A binder for this site has to cover an exposed patch of leucine, isoleucine and valine side chains while also satisfying its polar rim, which is basic in one place and acidic in another. The target is a Coenzyme Q-binding protein COQ10 START domain-containing protein from Mycobacteriales.

Target sequence, possibly a single domain: MRSVTMSFVLPGIDPGAAFDRIGDFESYPRLTEAVVAVEVAPGDVGEVRSSWTVKFRKGLLRWTEHDVLDREAGTIEFTQLEGDFEVFDGTWRIGRTEDGASVVFDARFDLGIPSLADILDPVAEGALRENIALILSGLFGEIRQPALAVDA

Starting design, a 70-residue minibinder: SREEQIRRRARLIELGASIVLEEIENGNPKIPRRAIKAAKANGDRLLDKIIDEEFGPGEAAAVRRALARQ

Predicted structure:
Amino acid sequence: MRSVTMSFVLPGIDPGAAFDRIGDFESYPRLTEAVVAVEVAPGDVGEVRSSWTVKFRKGLLRWTEHDVLDREAGTIEFTQLEGDFEVFDGTWRIGRTEDGASVVFDARFDLGIPSLADILDPVAEGALRENIALILSGLFGEIRQPALAVDA
Amino acid sequence: SREEQIRRRARLIELGASIVLEEIENGNPKIPRRAIKAAKANGDRLLDKIIDEEFGPGEAAAVRRALARQ
């Protein structure tokens, strides 16, 4: 089991707009070559099912997740329903900063291959971190990590 | 289906084994020495060992047949 936390600052971006862009999952294949396909099916109000095909080295990871999008709270929660992971769930949290928006991505995952996990799961974590950063950069251009986002 | 689930898991294990071998070959310094030892001890049989560890005997045979046909 691996836990991932990433934090970003989006200068000049309205938090509501950031939420809407991050929640537009079907746009992701145009933002990074790593996301091959996304299909979204509607559910109850504020809920969708999204099905993902994502590159992982010379192969693919595929899964379907349940997503709960709460615009008022600024949260998108997801849980894998079926797919290649043993565990994959997490939360996007979008908030307001003085200069724009903040984004916190929290996730946990397990590929479910214990005999390989010492080597394989760190590789998968690196890919996830890179993909999240590429998605946010593609959506918003300029992004900053809070530790490096020092106001001049 | 169960057959689809077995193929999915087998494919993931095959991919994972290839990535592990690449990381060892490329000399990734973050790899624990015990993991390098285990992979080298199995050599060409790494995938076979993983299949035996991750599947029961009946399913392991089905997995091997599915991988051989790809």

All structures and changes in binding here are predicted, not measured.

The binder's first helix lays L12, I13, I19 and V20 across the target's hydrophobic patch, which includes I113, L116, I119 and L120. Binder R8 and R11 pair with target E82 and D84, while binder E22 and E23 pair with target R57. Throughout, residues numbered 56 or higher are the target's, and the rest are the binder's. Each variant is built on the best design so far, the working design, and compared with it.

It would seem from the prediction that E53V leaves affinity for the target higher. This helix 3 position only grazes target S115 with either side chain, so the contacts don't explain the gain. V53 goes into the working design.

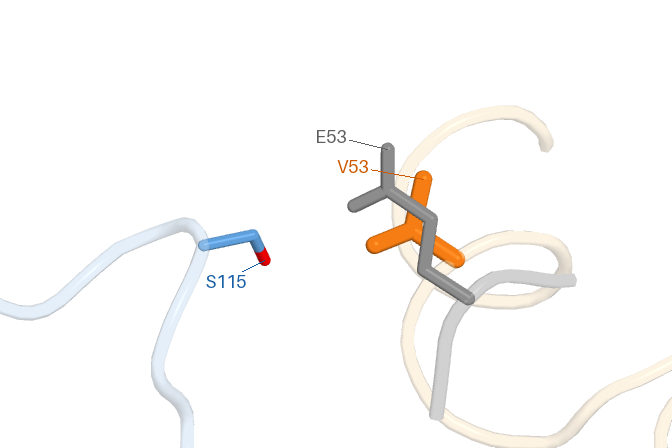
E53V beside target S115, with the old side chain gray, the new one orange and target residues blue. These views use one predicted model apiece and draw its polar contacts as dashes; a bond that most other predictions lack is treated as absent in the text.

Predicted binding under I13P+E23Q is severely impaired. Beforehand, I13 rests on target I113, and E23 pairs with R57 while touching I119 and V123. The variant cannot be placed reliably, so its contacts are unknown. Proline could distort helix 1 and glutamine cannot form a salt bridge, so either swap may be responsible.

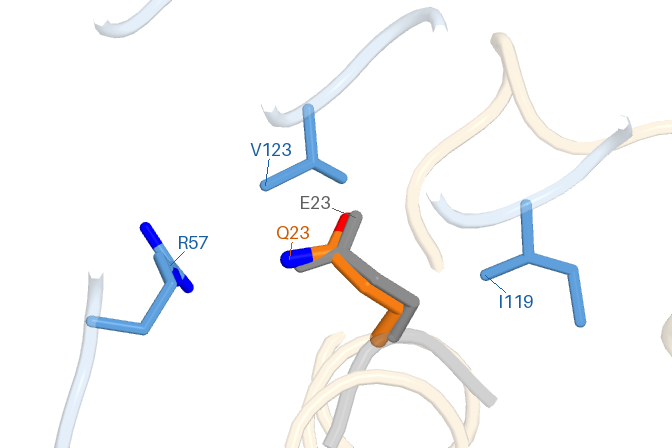
E23Q with target R57, I119 and V123.

The binder with L15R+V53E is predicted to underperform the working design by a wide margin. In helix 1, R15 keeps leucine's contact with target G59 and adds packing and a backbone hydrogen bond at L60, but binder I19 loses V123. E53 still only grazes S115. Because that swap undoes the earlier gain, the arginine cannot be blamed alone.

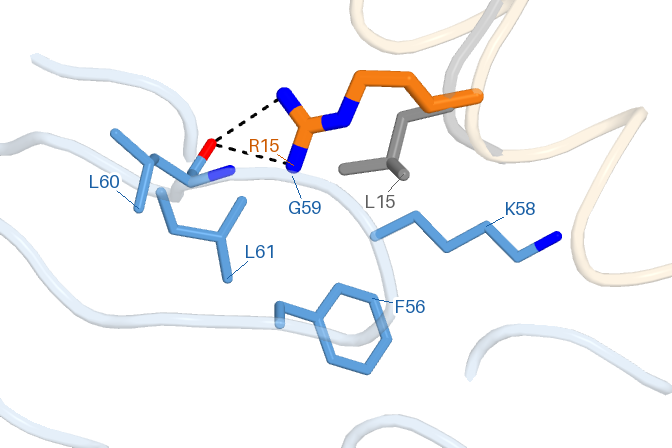
L15R with target F56, K58, G59, L60 and L61.

The model suggests that R34W leaves affinity higher than before. R34, in helix 2, pairs with target D118 in the starting design but has no stable partner in the working design. Tryptophan settles against target L116, and contacts appear between binder E22 and K58 and between binder P32 and I119. Covering more hydrophobic surface plausibly helps, and W34 is kept.

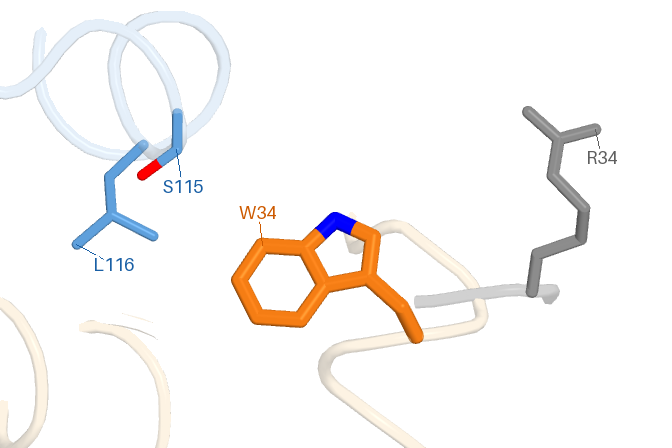
R34W near target S115 and L116, with the old binder laid onto the new pose.

E54F would seem to leave predicted affinity much lower. From helix 3, E54 lies against target I113 and hydrogen-bonds to both the backbone and side chain of S115. Phenylalanine touches G112, I113 and P114 but can make neither bond, and the added packing is apparently a poor substitute.

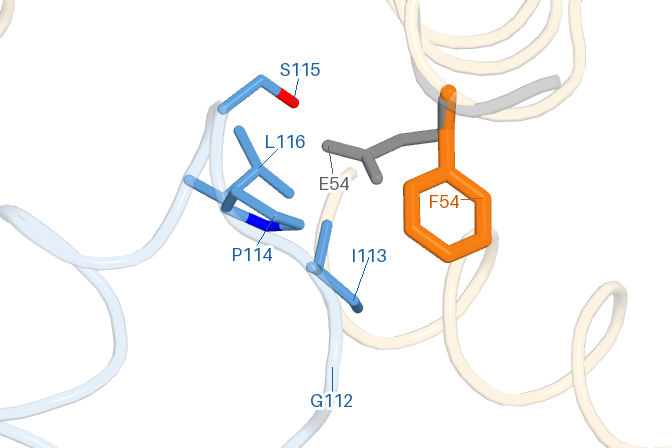
E54F with the target stretch from G112 to L116.

Computed binding under R11Q is roughly preserved. In helix 1, glutamine gives up the salt bridge to target D84 and the hydrogen bond to the L60 backbone, and binder R8 also loses contacts with E82, G83 and D84. Removing a positive charge near target R62 may offset these losses. The working design retains R11.

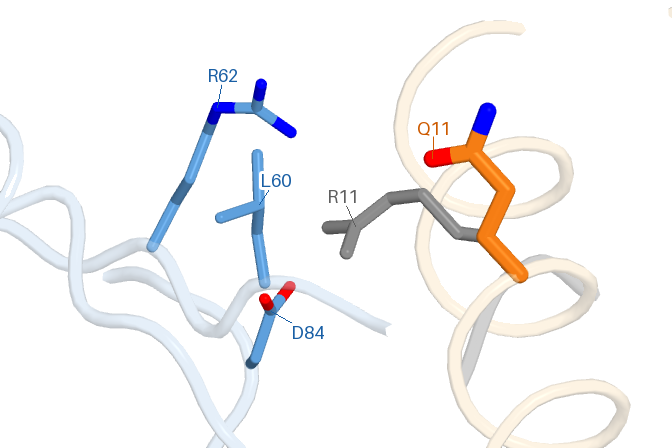
R11Q with target L60, R62 and D84.

The binder with G16L+E54R is expected to underperform the working design. L16, in helix 1, packs against target L120, which glycine only brushes. R54 trades the S115 hydrogen bonds for a salt bridge to E86 and bonds to the D84 and L111 backbones, while binder R11 loses its links to L60 and D84. The new contacts seem not to repay the old, though the two swaps cannot be separated.

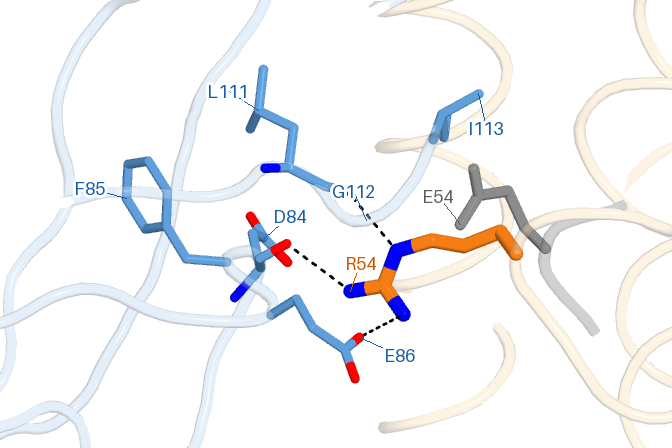
E54R with target D84, E86, L111, G112 and I113, the old binder laid onto the new pose.

The model suggests that I13M+P32I leaves affinity far lower than before. Methionine maintains the contact with target I113, whereas I32 loses proline's contact with I119. Proline may also hold the binder's loop in a useful shape, but a cost from the more flexible methionine can't be excluded.

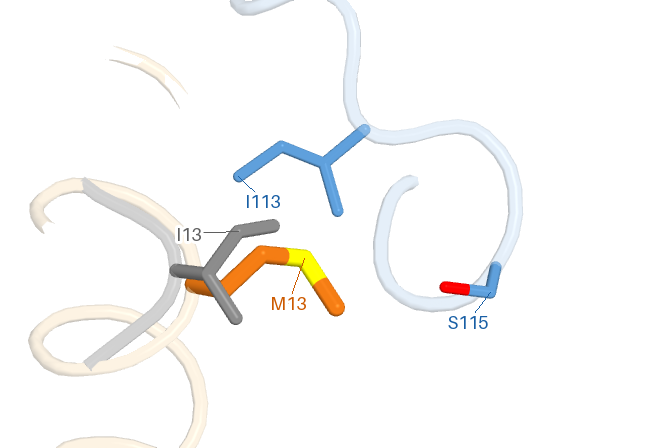
I13M with target I113 and S115.

It would seem that L12F+E54L leaves modelled affinity much lower. F12, in helix 1, extends beyond target I113 to L61 and L111, and binder R11 loses its bond to the L60 backbone. L54 still touches I113 but cannot hydrogen-bond to S115. That loss echoes E54F, although the bulkier residue at 12 may contribute.

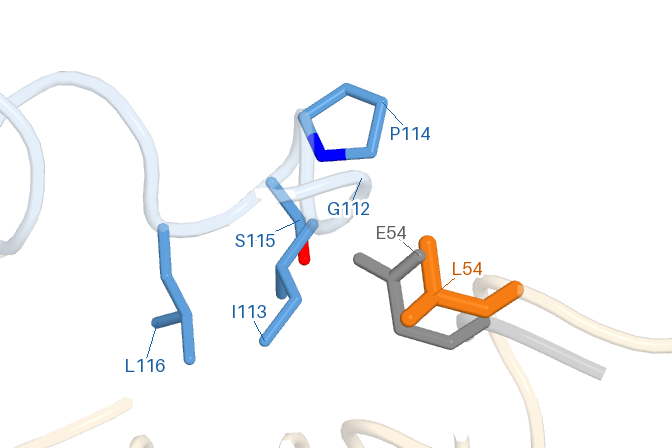
E54L with target G112, I113, P114, S115 and L116.

Predicted binding under E54Y is impaired. Tyrosine lies against target G112, I113 and P114, as phenylalanine does, and adds a hydrogen bond to the G112 backbone, which may be why it costs less. Like the other replacements here, it gives up the bonds to S115, which suggests that those particular bonds matter.

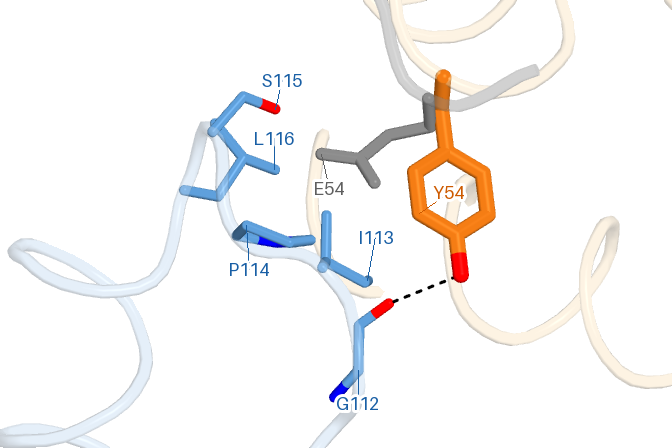
E54Y alongside target G112 through L116.

The binder with I31Y underperforms the working design in the prediction. I31 sits in the loop after helix 1 and leans on target I119, which tyrosine hardly reaches. Binder P32 also loses I119, and W34 loses L116, so the large ring probably disturbs how this whole segment sits.

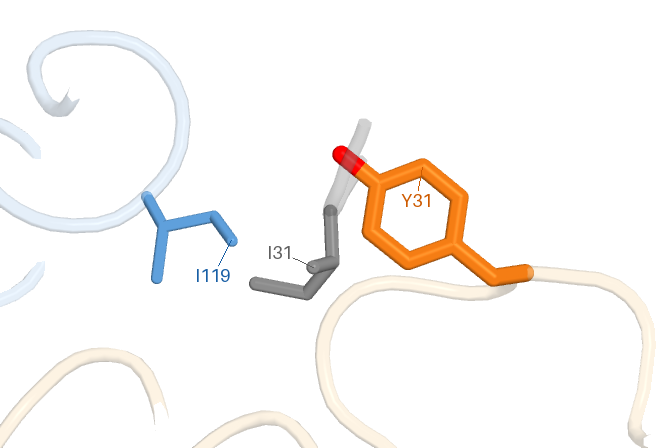
I31Y near target I119, with the old binder laid onto the new pose.

The model suggests that L12I leaves affinity about where it was. Isoleucine keeps the contact with target I113 and adds one with D84, to no evident benefit. The position appears to accept either of these similarly sized aliphatic side chains, and L12 stays.

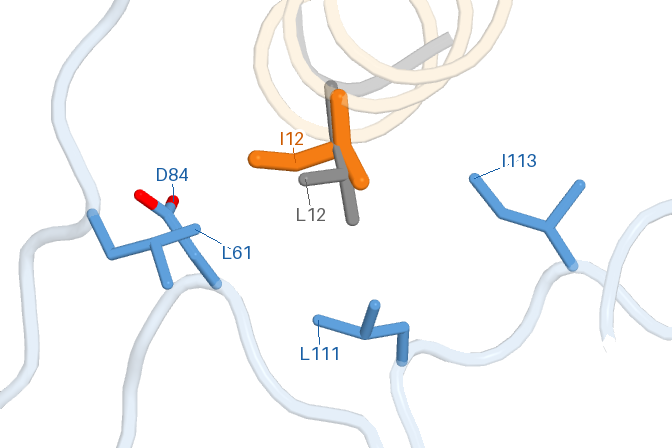
L12I with target L61, D84, L111 and I113.

I31V+V53I would seem to leave computed affinity higher. The smaller V31 still rests on target I119, and I53 rests on S115, as V53 does by this stage. With the partners unchanged, a subtly better fit is possible, but neither swap can take the credit alone. Both are carried forward.

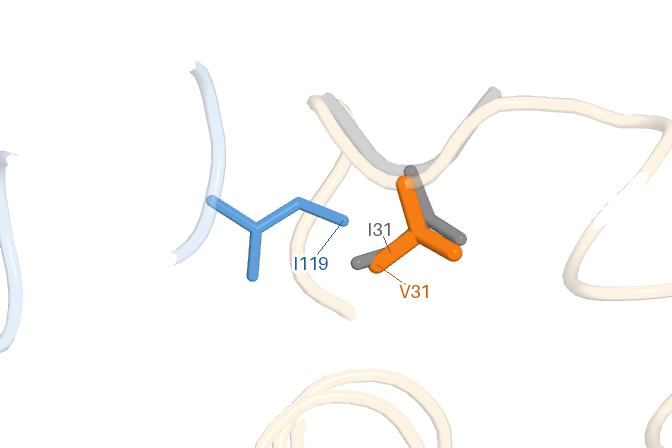
I31V beside target I119.

Modelled binding under L12I+G43S is essentially preserved. I12 again touches target D84 as well as I113, and position 43, in helix 3, has no lasting contact as glycine or serine. Since L12I alone is neutral, G43S looks neutral too. Neither is adopted.

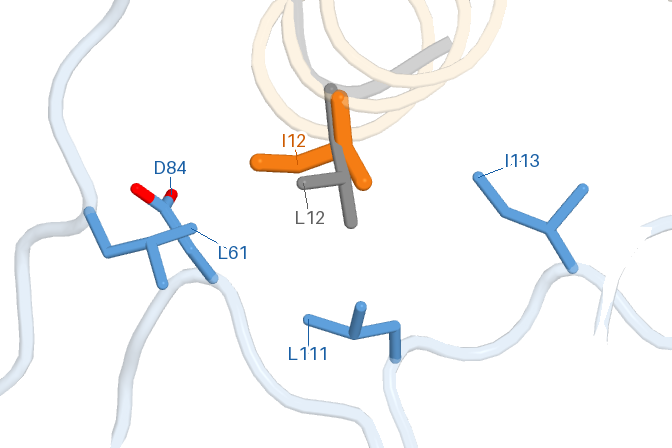
L12I among target L61, D84, L111 and I113.

The binder with N28V is predicted to fall far short of the working design. This loop asparagine only skims target I119, and valine has no stable contact, so the contacts don't account for so large a drop. Asparagine can adopt turn conformations that valine resists, which might be the reason.

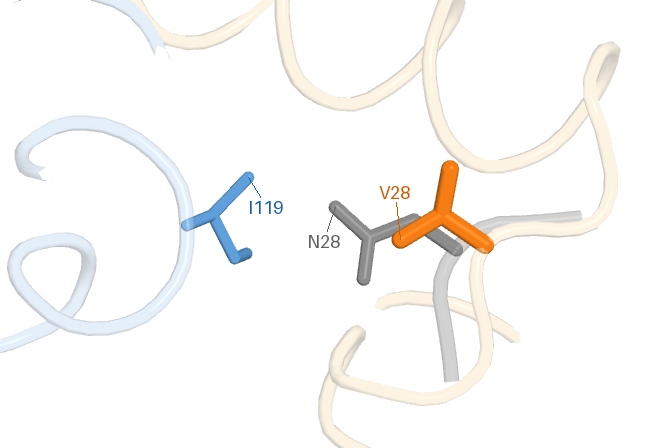
N28V near target I119.

The model suggests that E23A leaves affinity lower than before. Alanine removes this helix 1 salt bridge to target R57 and scarcely reaches I119. Binder I19 also loses V123, and P32 loses I119. Glutamate seems to supply both a complementary charge and enough length to pack.

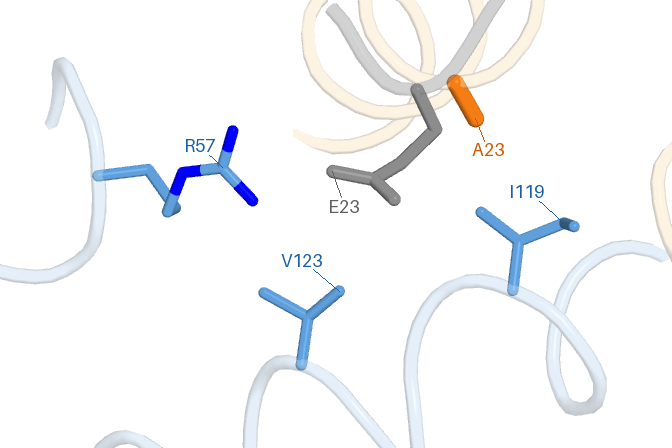
E23A with target R57, I119 and V123.

It would seem that R8M+I53P leaves predicted affinity much lower. M8, in helix 1, keeps only the contact with target G83 and forfeits arginine's salt bridges to E82 and D84. P53 loses S115 and may disrupt helix 3. New contacts from binder R9 to the L111 backbone and from W34 to S115 don't compensate, and either swap could be responsible.

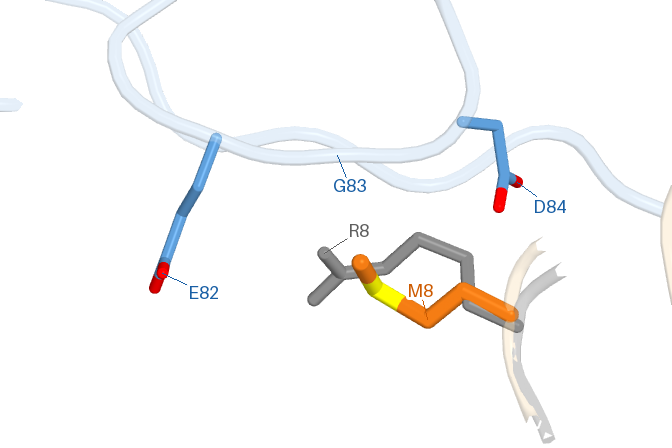
R8M with target E82, G83 and D84.

Expected binding under E23R is severely impaired. The salt bridge to target R57 goes, and arginine only brushes I119 and V123. Along helix 1, L15 loses G59 and I19 loses F56 and L120, though I19 gains I119 and R9 gains I113. Putting a positive charge near R57 may shift the helix, which would explain why reversing the charge costs more than removing it with alanine.

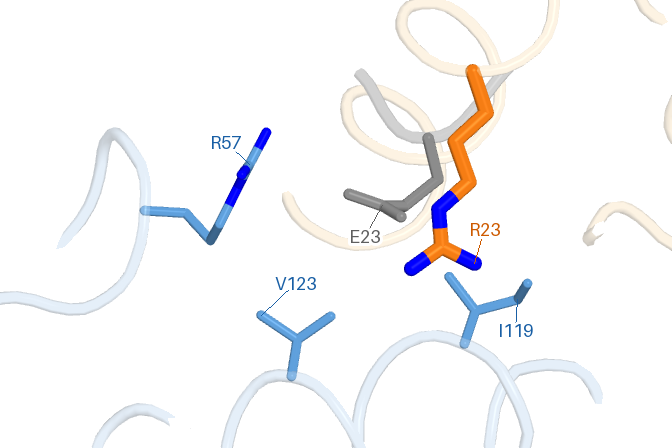
E23R with target R57, I119 and V123.

The best design overall carries I31V+R34W+E53I relative to the start. It is predicted to bind far better, with a confidently modelled interface.

Final sequence: SREEQIRRRARLIELGASIVLEEIENGNPKVPRWAIKAAKANGDRLLDKIIDIEFGPGEAAAVRRALARQ

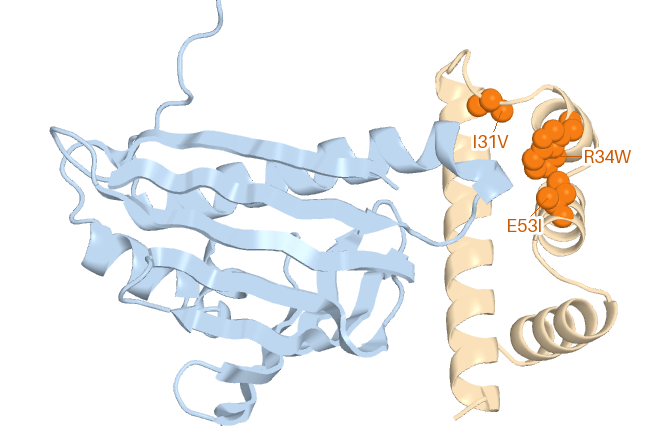
The final complex, with the target pale blue, the binder pale orange and side chains that differ from the start as orange spheres.

For this target, the predictions favor aliphatic side chains at binder positions 12, 13, 19, 20 and 50, covering the patch from target I113 to V123. Beside them they favor a compact branched residue at 31 against I119, tryptophan at 34 against L116, and valine or isoleucine at 53 next to S115. On the rim, the clearest preferences are glutamate at 23 for R57 and glutamate at 54 for hydrogen bonds to S115. N28 is worth keeping, as are R8 facing the acidic pair and P32 in the loop, though the evidence for those two comes from paired swaps. Glutamine at 11, isoleucine at 12 and serine at 43 appear tolerated.

The predictions argue against removing or reversing the charge at 23, putting tyrosine at 31 or valine at 28, trading the hydrogen bonds at 54 for extra packing and, probably, introducing proline into the helices.